The target is an alpha/beta fold hydrolase from Pseudomonas.

Target sequence: MVARHPEGIVKAAFIEATIPDATLYSLPAFTATGEAPGWHHSFFAASGQLADAMVKGNERLFLTHFIRHHASNQEALSDELIDSYVRSYSKPKTFHHAFEYYRALPQSIAQNEKLATTKITMPVLAVGGGGNGGFGAQQPENIRCYATNVEAHVLQGCGHWVTEECAPALNPLISSFLARP

Starting minibinder, the first template: SDDVEVVVVISDLPGPLKDFLEFLRDEARRANERADEDSGLQKVTVKVSATLSGPRRYRLRLRR

Predicted structure:
């Protein structure tokens, strides 16, 4: 991660990508609308590789739900795009490795708590999705725990999949960020 | 030459992000072209590092 070995890194960008921390332990299990945005954390962590077993043979069903549940701009998440993700995740062990990331989150959180004591100082771009499924302002809020020089944006109309949902708004921000000294 | 990096971290599922990766590669090339015109020998090298778990990490190497 950028904060661990920053000597060759002069800029960083975090796009709907928080650094995991203890707030994950407080995610609601149930909401007034029923489905909690983060319920998948418990599903993936369930013992005995339950998610691996249940998603096998149901890859399209799971991915379609997961992607759309976290999206605001549904039209950007076309069936063709979802087909491409289904093909990628149907490769051997791809879901397993994705689930293992979530199973390792407690260790990652513990490591990241140590990083919060020494903030990086190079320019950082933090972009959150302001719509359904996005972190919104929590994206730059999270990054400010680890960095002193943060350019923050919250893009309306996009959820978690900002690179697909909001390329016209996102890409100029990245271009401007990379062009500055 | 002394390459420097820009790291782009996105939260995503593994899958084809060809349009966005092409965008990032084009931006790295443009940054290198600007640096060549202004300062000389240092170059931005694009290194894309994607993992099959968690956020994808894409490293753009920029020159100083």
């Amino acid at each position: 991660m950028v904060a661990r070995h920053p000597e060759g890194i002069v800029k960083a960008a975090f796009i709907e990508a928080t650094i995991p921390d203890a707030t994950l332990y407080s995610l609601p299990a149930f909401t007034a609308t029923g489905e909690a945005p983060g319920w998948h954390h418990s599903f993936f962590a369930a013992s005995g590789q339950l998610a691996d077993a249940m998603v096998k043979g149901n890859e399209r069903l799971f991915l379609t739900h997961f992607i759309r549940h976290h999206a605001s701009n549904q039209e950007a998440l076309s069936d063709e795009l979802i087909d491409s993700y289904v093909r990628s995740y149907s490769k051997p062990k791809t879901f397993h490795h994705a689930f293992e990331y979530y199973r390792a989150l407690p260790q990652s959180i513990a490591q990241n708590e140590k990083l919060a004591t020494t903030k990086i100082t190079m320019p950082v771009l933090a972009v959150g999705g302001g719509g359904n499924g996005g972190f919104g302002a929590q994206q730059p809020e999270n990054i400010r725990c680890y960095a002193t020089n943060v350019e923050a944006h919250v893009l309306q109309g996009c959820g978690h999949w900002v690179t697909e949902e909001c390329a016209p708004a996102l890409n100029p921000l990245i271009s401007s960020f990379l062009a500055r000294p | 030459s002394d390459d420097v990096e820009v790291v782009v971290v996105i939260s995503d599922l593994p899958g084809p992000l060809k349009d966005f990766l092409e965008f990032l590669r084009d931006e790295a090339r443009r940054a290198n072209e600007r640096a060549d015109e202004d300062s000389g020998l240092q170059k931005v090298t694009v290194k894309v590092s994607a993992t099959l778990s968690g956020p994808r990490r894409y490293r753009l190497r920029l020159r100083r």

All structures and binding changes here are computed predictions rather than measurements.

## Design 1: A31L

Q: Binder A31, in the first helix, has no consistent contact with the target. What does A31L do?

A: The design is predicted to bind more tightly and becomes the template. L31 rests against target L178 and A179. Leucine probably reaches a nonpolar patch that alanine is too short to cover.

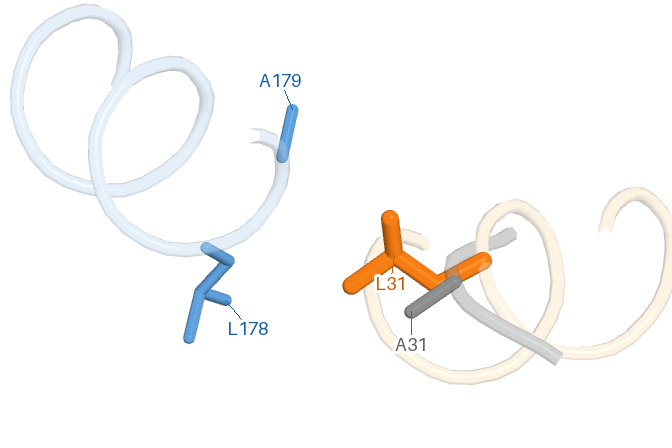
A31L beside target L178 and A179, with the old side chain gray, the new one orange and target residues blue. Only one of the repeated predictions is pictured each time, with dashes for its possible hydrogen bonds; the text counts only contacts that most of the models share.

## Design 2: V6G

Q: Binder V6, in the first strand, lies against target K11 and L178. What happens with V6G?

A: It is predicted to bind more weakly, so the template stays. G6 only grazes target I9 and K11, the binder repositions, and its V8 leaves target A13. Glycine removes a nonpolar side chain and favors strands less than valine, either of which could explain the loss.

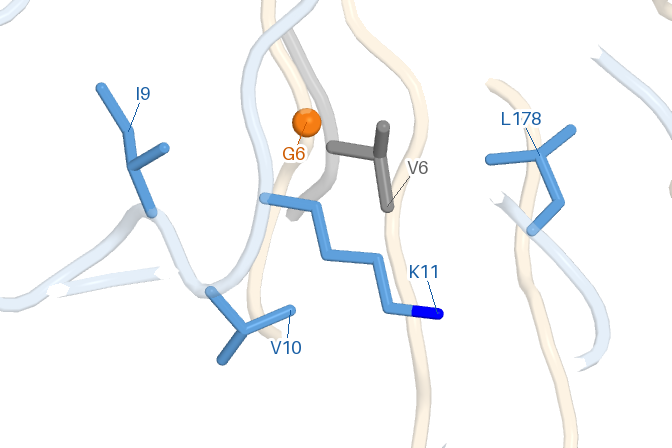
V6G with target I9, V10, K11 and L178.

## Design 3: G54V

Q: Binder G54, in a loop, just brushes target H97 and Y101. How does G54V fare?

A: Predicted binding is about the same, and the mutation is not kept. V54 finds no lasting partner on the target, so its added bulk apparently goes unused.

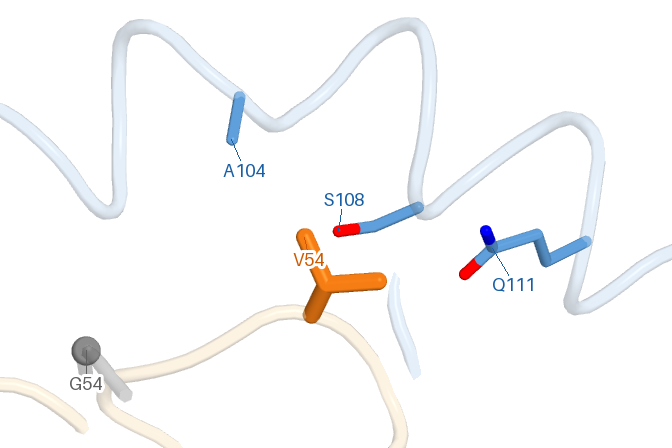
G54V near target A104, S108 and Q111, with the old binder overlaid on the new pose.

## Design 4: L13M and R56Q

Q: In the binder's loops, L13 contacts target Y85, Y89 and W161, while R56 grazes target T94. What follows from L13M with R56Q?

A: This pair is predicted to bind more tightly, and both mutations enter the template. M13 nestles among target F44, F66, Y89, F95, A98 and Y102, and its backbone hydrogen-bonds to Y89. Q56 makes no regular contact. Flexible, unbranched methionine plausibly suits this aromatic pocket, although neither mutation is tested alone.

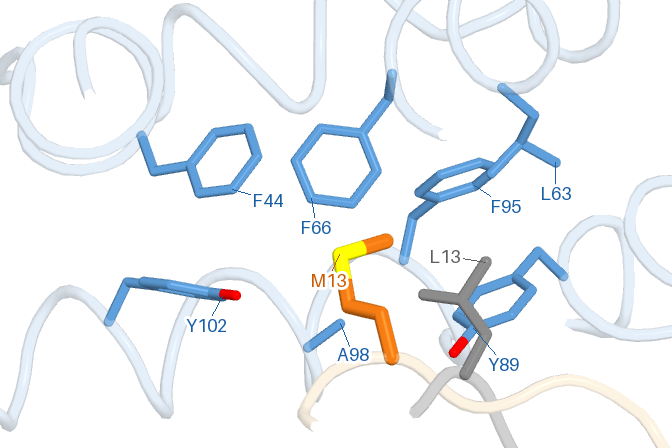
L13M among target F44, L63, F66, Y89, F95, A98 and Y102.

## Design 5: V8H and Y58T

Q: Binder V8, in the first strand, touches target A13, while loop residue Y58 has no stable contact. What do V8H and Y58T do together?

A: The design is predicted to bind more weakly and is set aside. T58 stays uninvolved. The binder moves, so that H8 meets target I9 and forms backbone hydrogen bonds with K11 and A13, while binder E5 loses its own to target G8 and V10. Bulkier, more polar histidine may push the strand out of register, but Y58T could also contribute.

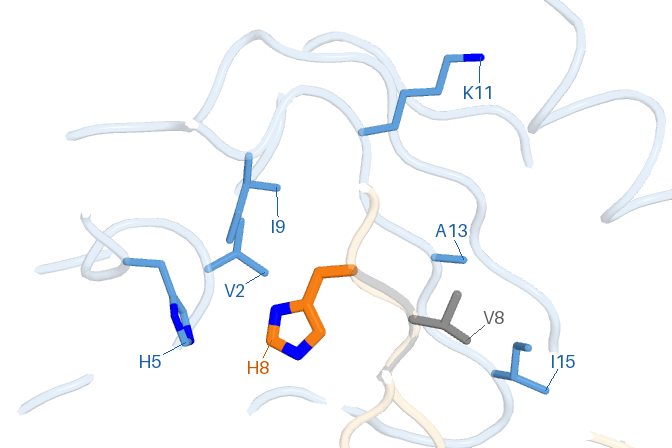
V8H with target I9, K11, A13 and I15.

## Design 6: S11P

Q: Binder S11, just past the first strand, shares a backbone hydrogen bond with target I15 and touches E16 and H160. What is the effect of S11P?

A: Predicted binding hardly changes, and the template stands. Proline, which has no backbone NH, loses the bond to I15 but contacts target E16, H160 and W161. The loss and the added packing may cancel.

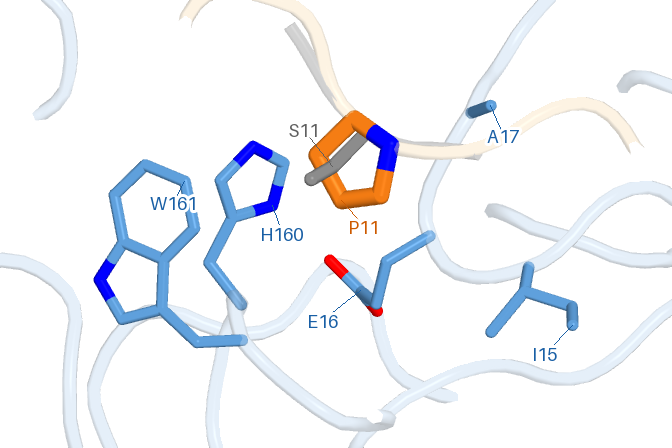
S11P beside target I15, E16, H160 and W161.

## Design 7: E27K and L31I

Q: On the binder's first helix, E27 hydrogen-bonds to target S175 and L31 leans on target L178. What happens with E27K and L31I?

A: The result is predicted to bind far more weakly, and neither mutation is kept. K27 touches S175 without the hydrogen bond, and I31 scarcely reaches L178. Binder M13 and G15 also lose backbone hydrogen bonds to target Y89 and Y85. Losing an acceptor and branching closer to the backbone probably loosen the helix's hold, though the two effects cannot be separated.

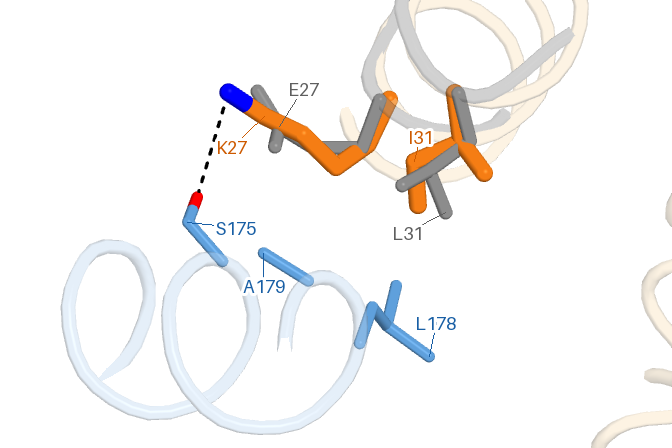
E27K and L31I facing target S175, L178 and A179.

## Design 8: G40L

Q: Binder G40 sits in a loop with no persistent target contact. Does G40L change binding?

A: The prediction stays about level, so glycine remains. L40 does not engage the target either, and a nonpolar side chain presumably needs a surface to bury against.

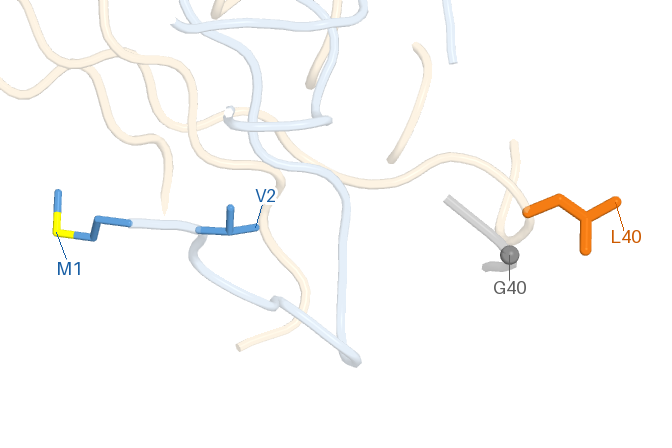
G40L near target M1 and V2.

## Design 9: V9I

Q: Binder V9, in the first strand, forms backbone hydrogen bonds with target A13 and I15 and touches F14 and A17. What does V9I bring?

A: It is predicted to bind about as tightly, and is not adopted. Isoleucine keeps the backbone bonds and the F14 contact but loses A17. Both side chains are beta-branched and likely support the strand equally well.

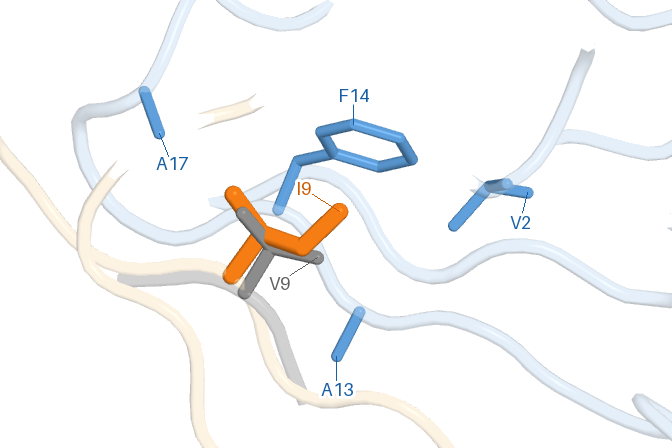
V9I with target A13, F14 and A17.

## Design 10: M13F

Q: Binder M13 occupies the pocket around target F44, F66, Y89 and F95. How does M13F compare?

A: Predicted binding is much the same, and methionine stays. F13 keeps those neighbors and adds target F62, L63 and W161, but gives up Y102 and the backbone bond to Y89. The pocket seems to accept either large nonpolar side chain.

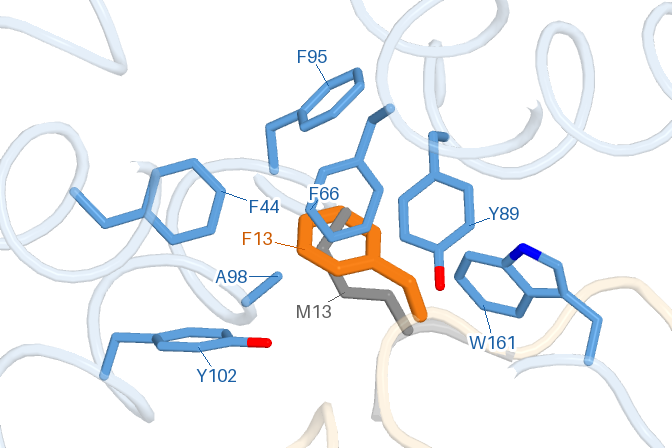
M13F among target F44, F66, Y89, F95 and W161.

## Design 11: G40D

Q: Binder G40 has no regular partner on the target. What comes of adding a negative charge with G40D?

A: No real change in binding is predicted, and the template is retained. Like leucine, aspartate makes no lasting contact here, suggesting that this position lies outside the interface.

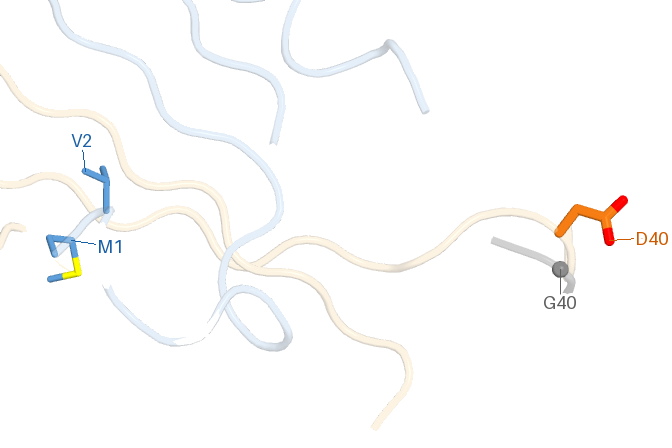
G40D near target M1 and V2.

## Design 12: D2S

Q: Binder D2, near the start of the chain, has no consistent target contact. What does D2S do?

A: The design is predicted to bind about equally well and is not carried forward. S2 is also unengaged, so the charge here probably matters little.

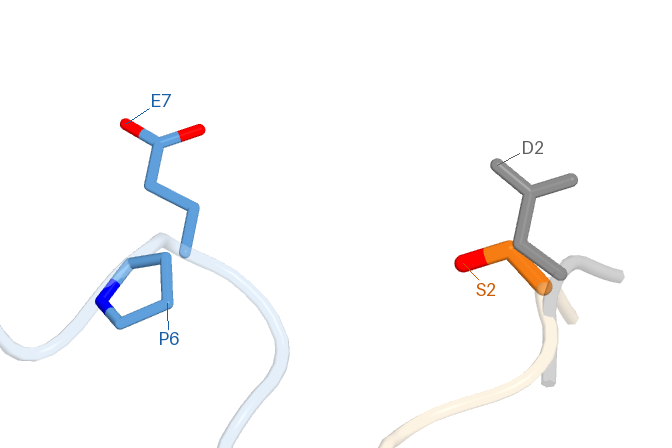
D2S near target P6 and E7.

## Design 13: S11V and M13L

Q: Binder S11 contacts target I15, E16 and H160, and M13 fills the aromatic pocket. What results from S11V with M13L?

A: The pair is predicted to bind more weakly and is dropped. The binder settles differently: V11 touches target I15 and T163 without the backbone bond, and L13 lies outside the pocket, against target W161 and E164. The vacated pocket is a likely cost, but either mutation could cause the move.

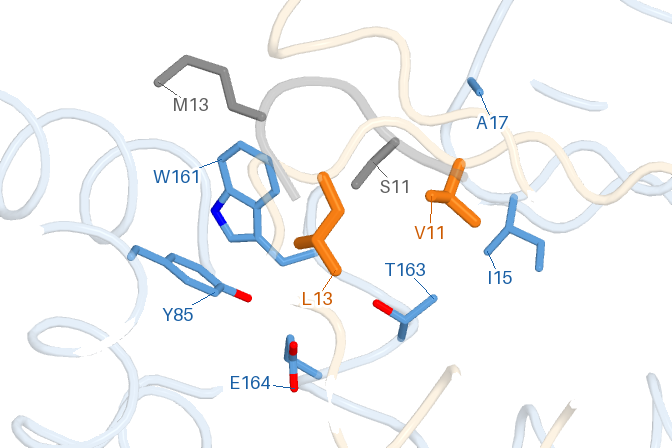
S11V and M13L near target I15, W161, T163 and E164, with the old binder overlaid on the new pose.

## Design 14: L17N

Q: Binder L17, in the loop before the first helix, makes only glancing contact with target T163 and E164. How does L17N fare?

A: It is predicted to bind more tightly and becomes the template. N17 hydrogen-bonds to target E164, and binder P14 gains contacts with target Y85 and W161, although binder D12 and M13 lose hydrogen bonds. An amide donor probably suits the neighboring carboxylate better than leucine does.

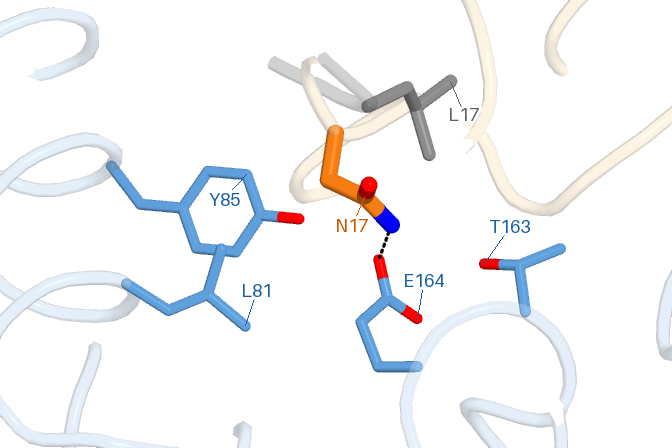
L17N with target L81, Y85, T163 and E164.

## Design 15: V6E and D12S

Q: Binder V6 rests on target K11 and L178, and loop residue D12 skims target Y89 and A98. What do V6E and D12S do?

A: Together they are predicted to bind more weakly, leaving the template as it is. The strand slides, so E6 takes over the backbone bonds to target G8 and V10, and binder V7 meets target K11 and L178. S12 now hydrogen-bonds to target I15, E16 and H160. Glutamate may be a poor fit beside nonpolar L178, though this design alone cannot show that.

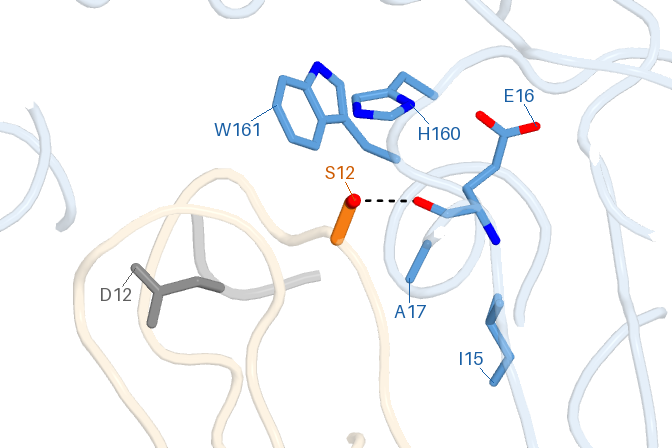
D12S near target I15, E16, H160 and W161, with the old binder overlaid on the new pose.

## Design 16: G15E

Q: Binder G15, a loop residue, hydrogen-bonds through its backbone to target Y85. What happens with G15E?

A: The design is predicted to bind more weakly, so glycine stays. E15 forms a salt bridge with target K91, but the Y85 bond disappears and binder M13 loses target F44, F66 and Y89. Glycine may allow the loop shape that seats M13, which seems worth more than the salt bridge.

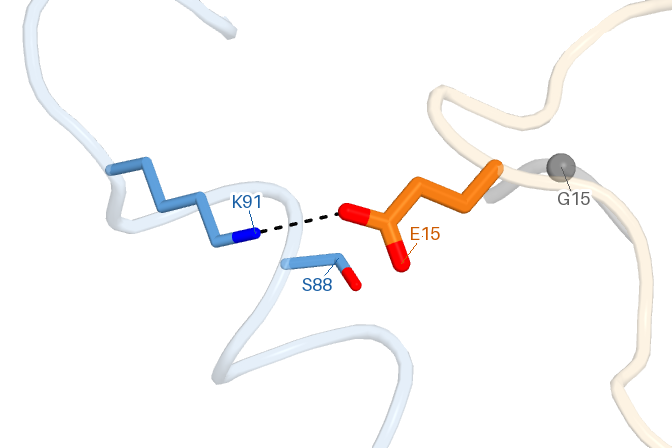
G15E beside target S88 and K91.

## Design 17: D12S

Q: Binder D12 lightly touches target Y89 and A98. What does D12S do by itself?

A: Predicted binding is essentially unchanged, and the mutation is not kept. S12 lies against target Y101 and Y102, while binder S11 loses target H160. This neutral result points to V6E as the likelier cause of the loss in design 15.

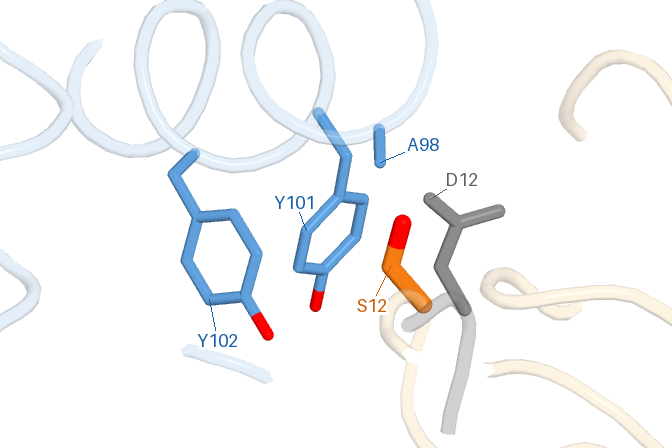
D12S with target A98, Y101 and Y102.

## What the predictions favor

The best overall is design 14, which carries L13M, L17N, A31L and R56Q and is predicted to bind far more tightly than the starting minibinder.

Final sequence: SDDVEVVVVISDMPGPNKDFLEFLRDEARRLNERADEDSGLQKVTVKVSATLSGPQRYRLRLRR

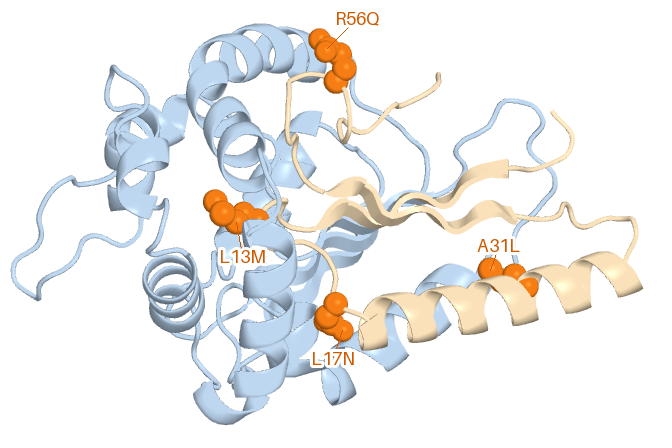
The final complex, with the target pale blue, the binder pale orange and side chains that differ from the start as orange spheres.

The predictions favor a binder strand that pairs in register with the target, through backbone bonds from binder E5, V7 and V9 to target G8, V10, K11, A13 and I15. Valine suits binder positions 6 and 8, and valine or isoleucine suits 9.

In the following binder loop, they favor methionine or phenylalanine at 13 for the aromatic pocket, glycine at 15, and asparagine at 17 to bond with target E164. On the binder helix, they favor glutamate at 27 facing target S175 and leucine at 31 against target L178. Binder F20 and F23 both cover target I174, though neither is varied.

Mutations that displace the strand, draw residue 13 out of its pocket or loosen the helix are best avoided, even when they add a new polar contact. The substitutions tried at binder positions 2, 40 and 54 offer no predicted gain.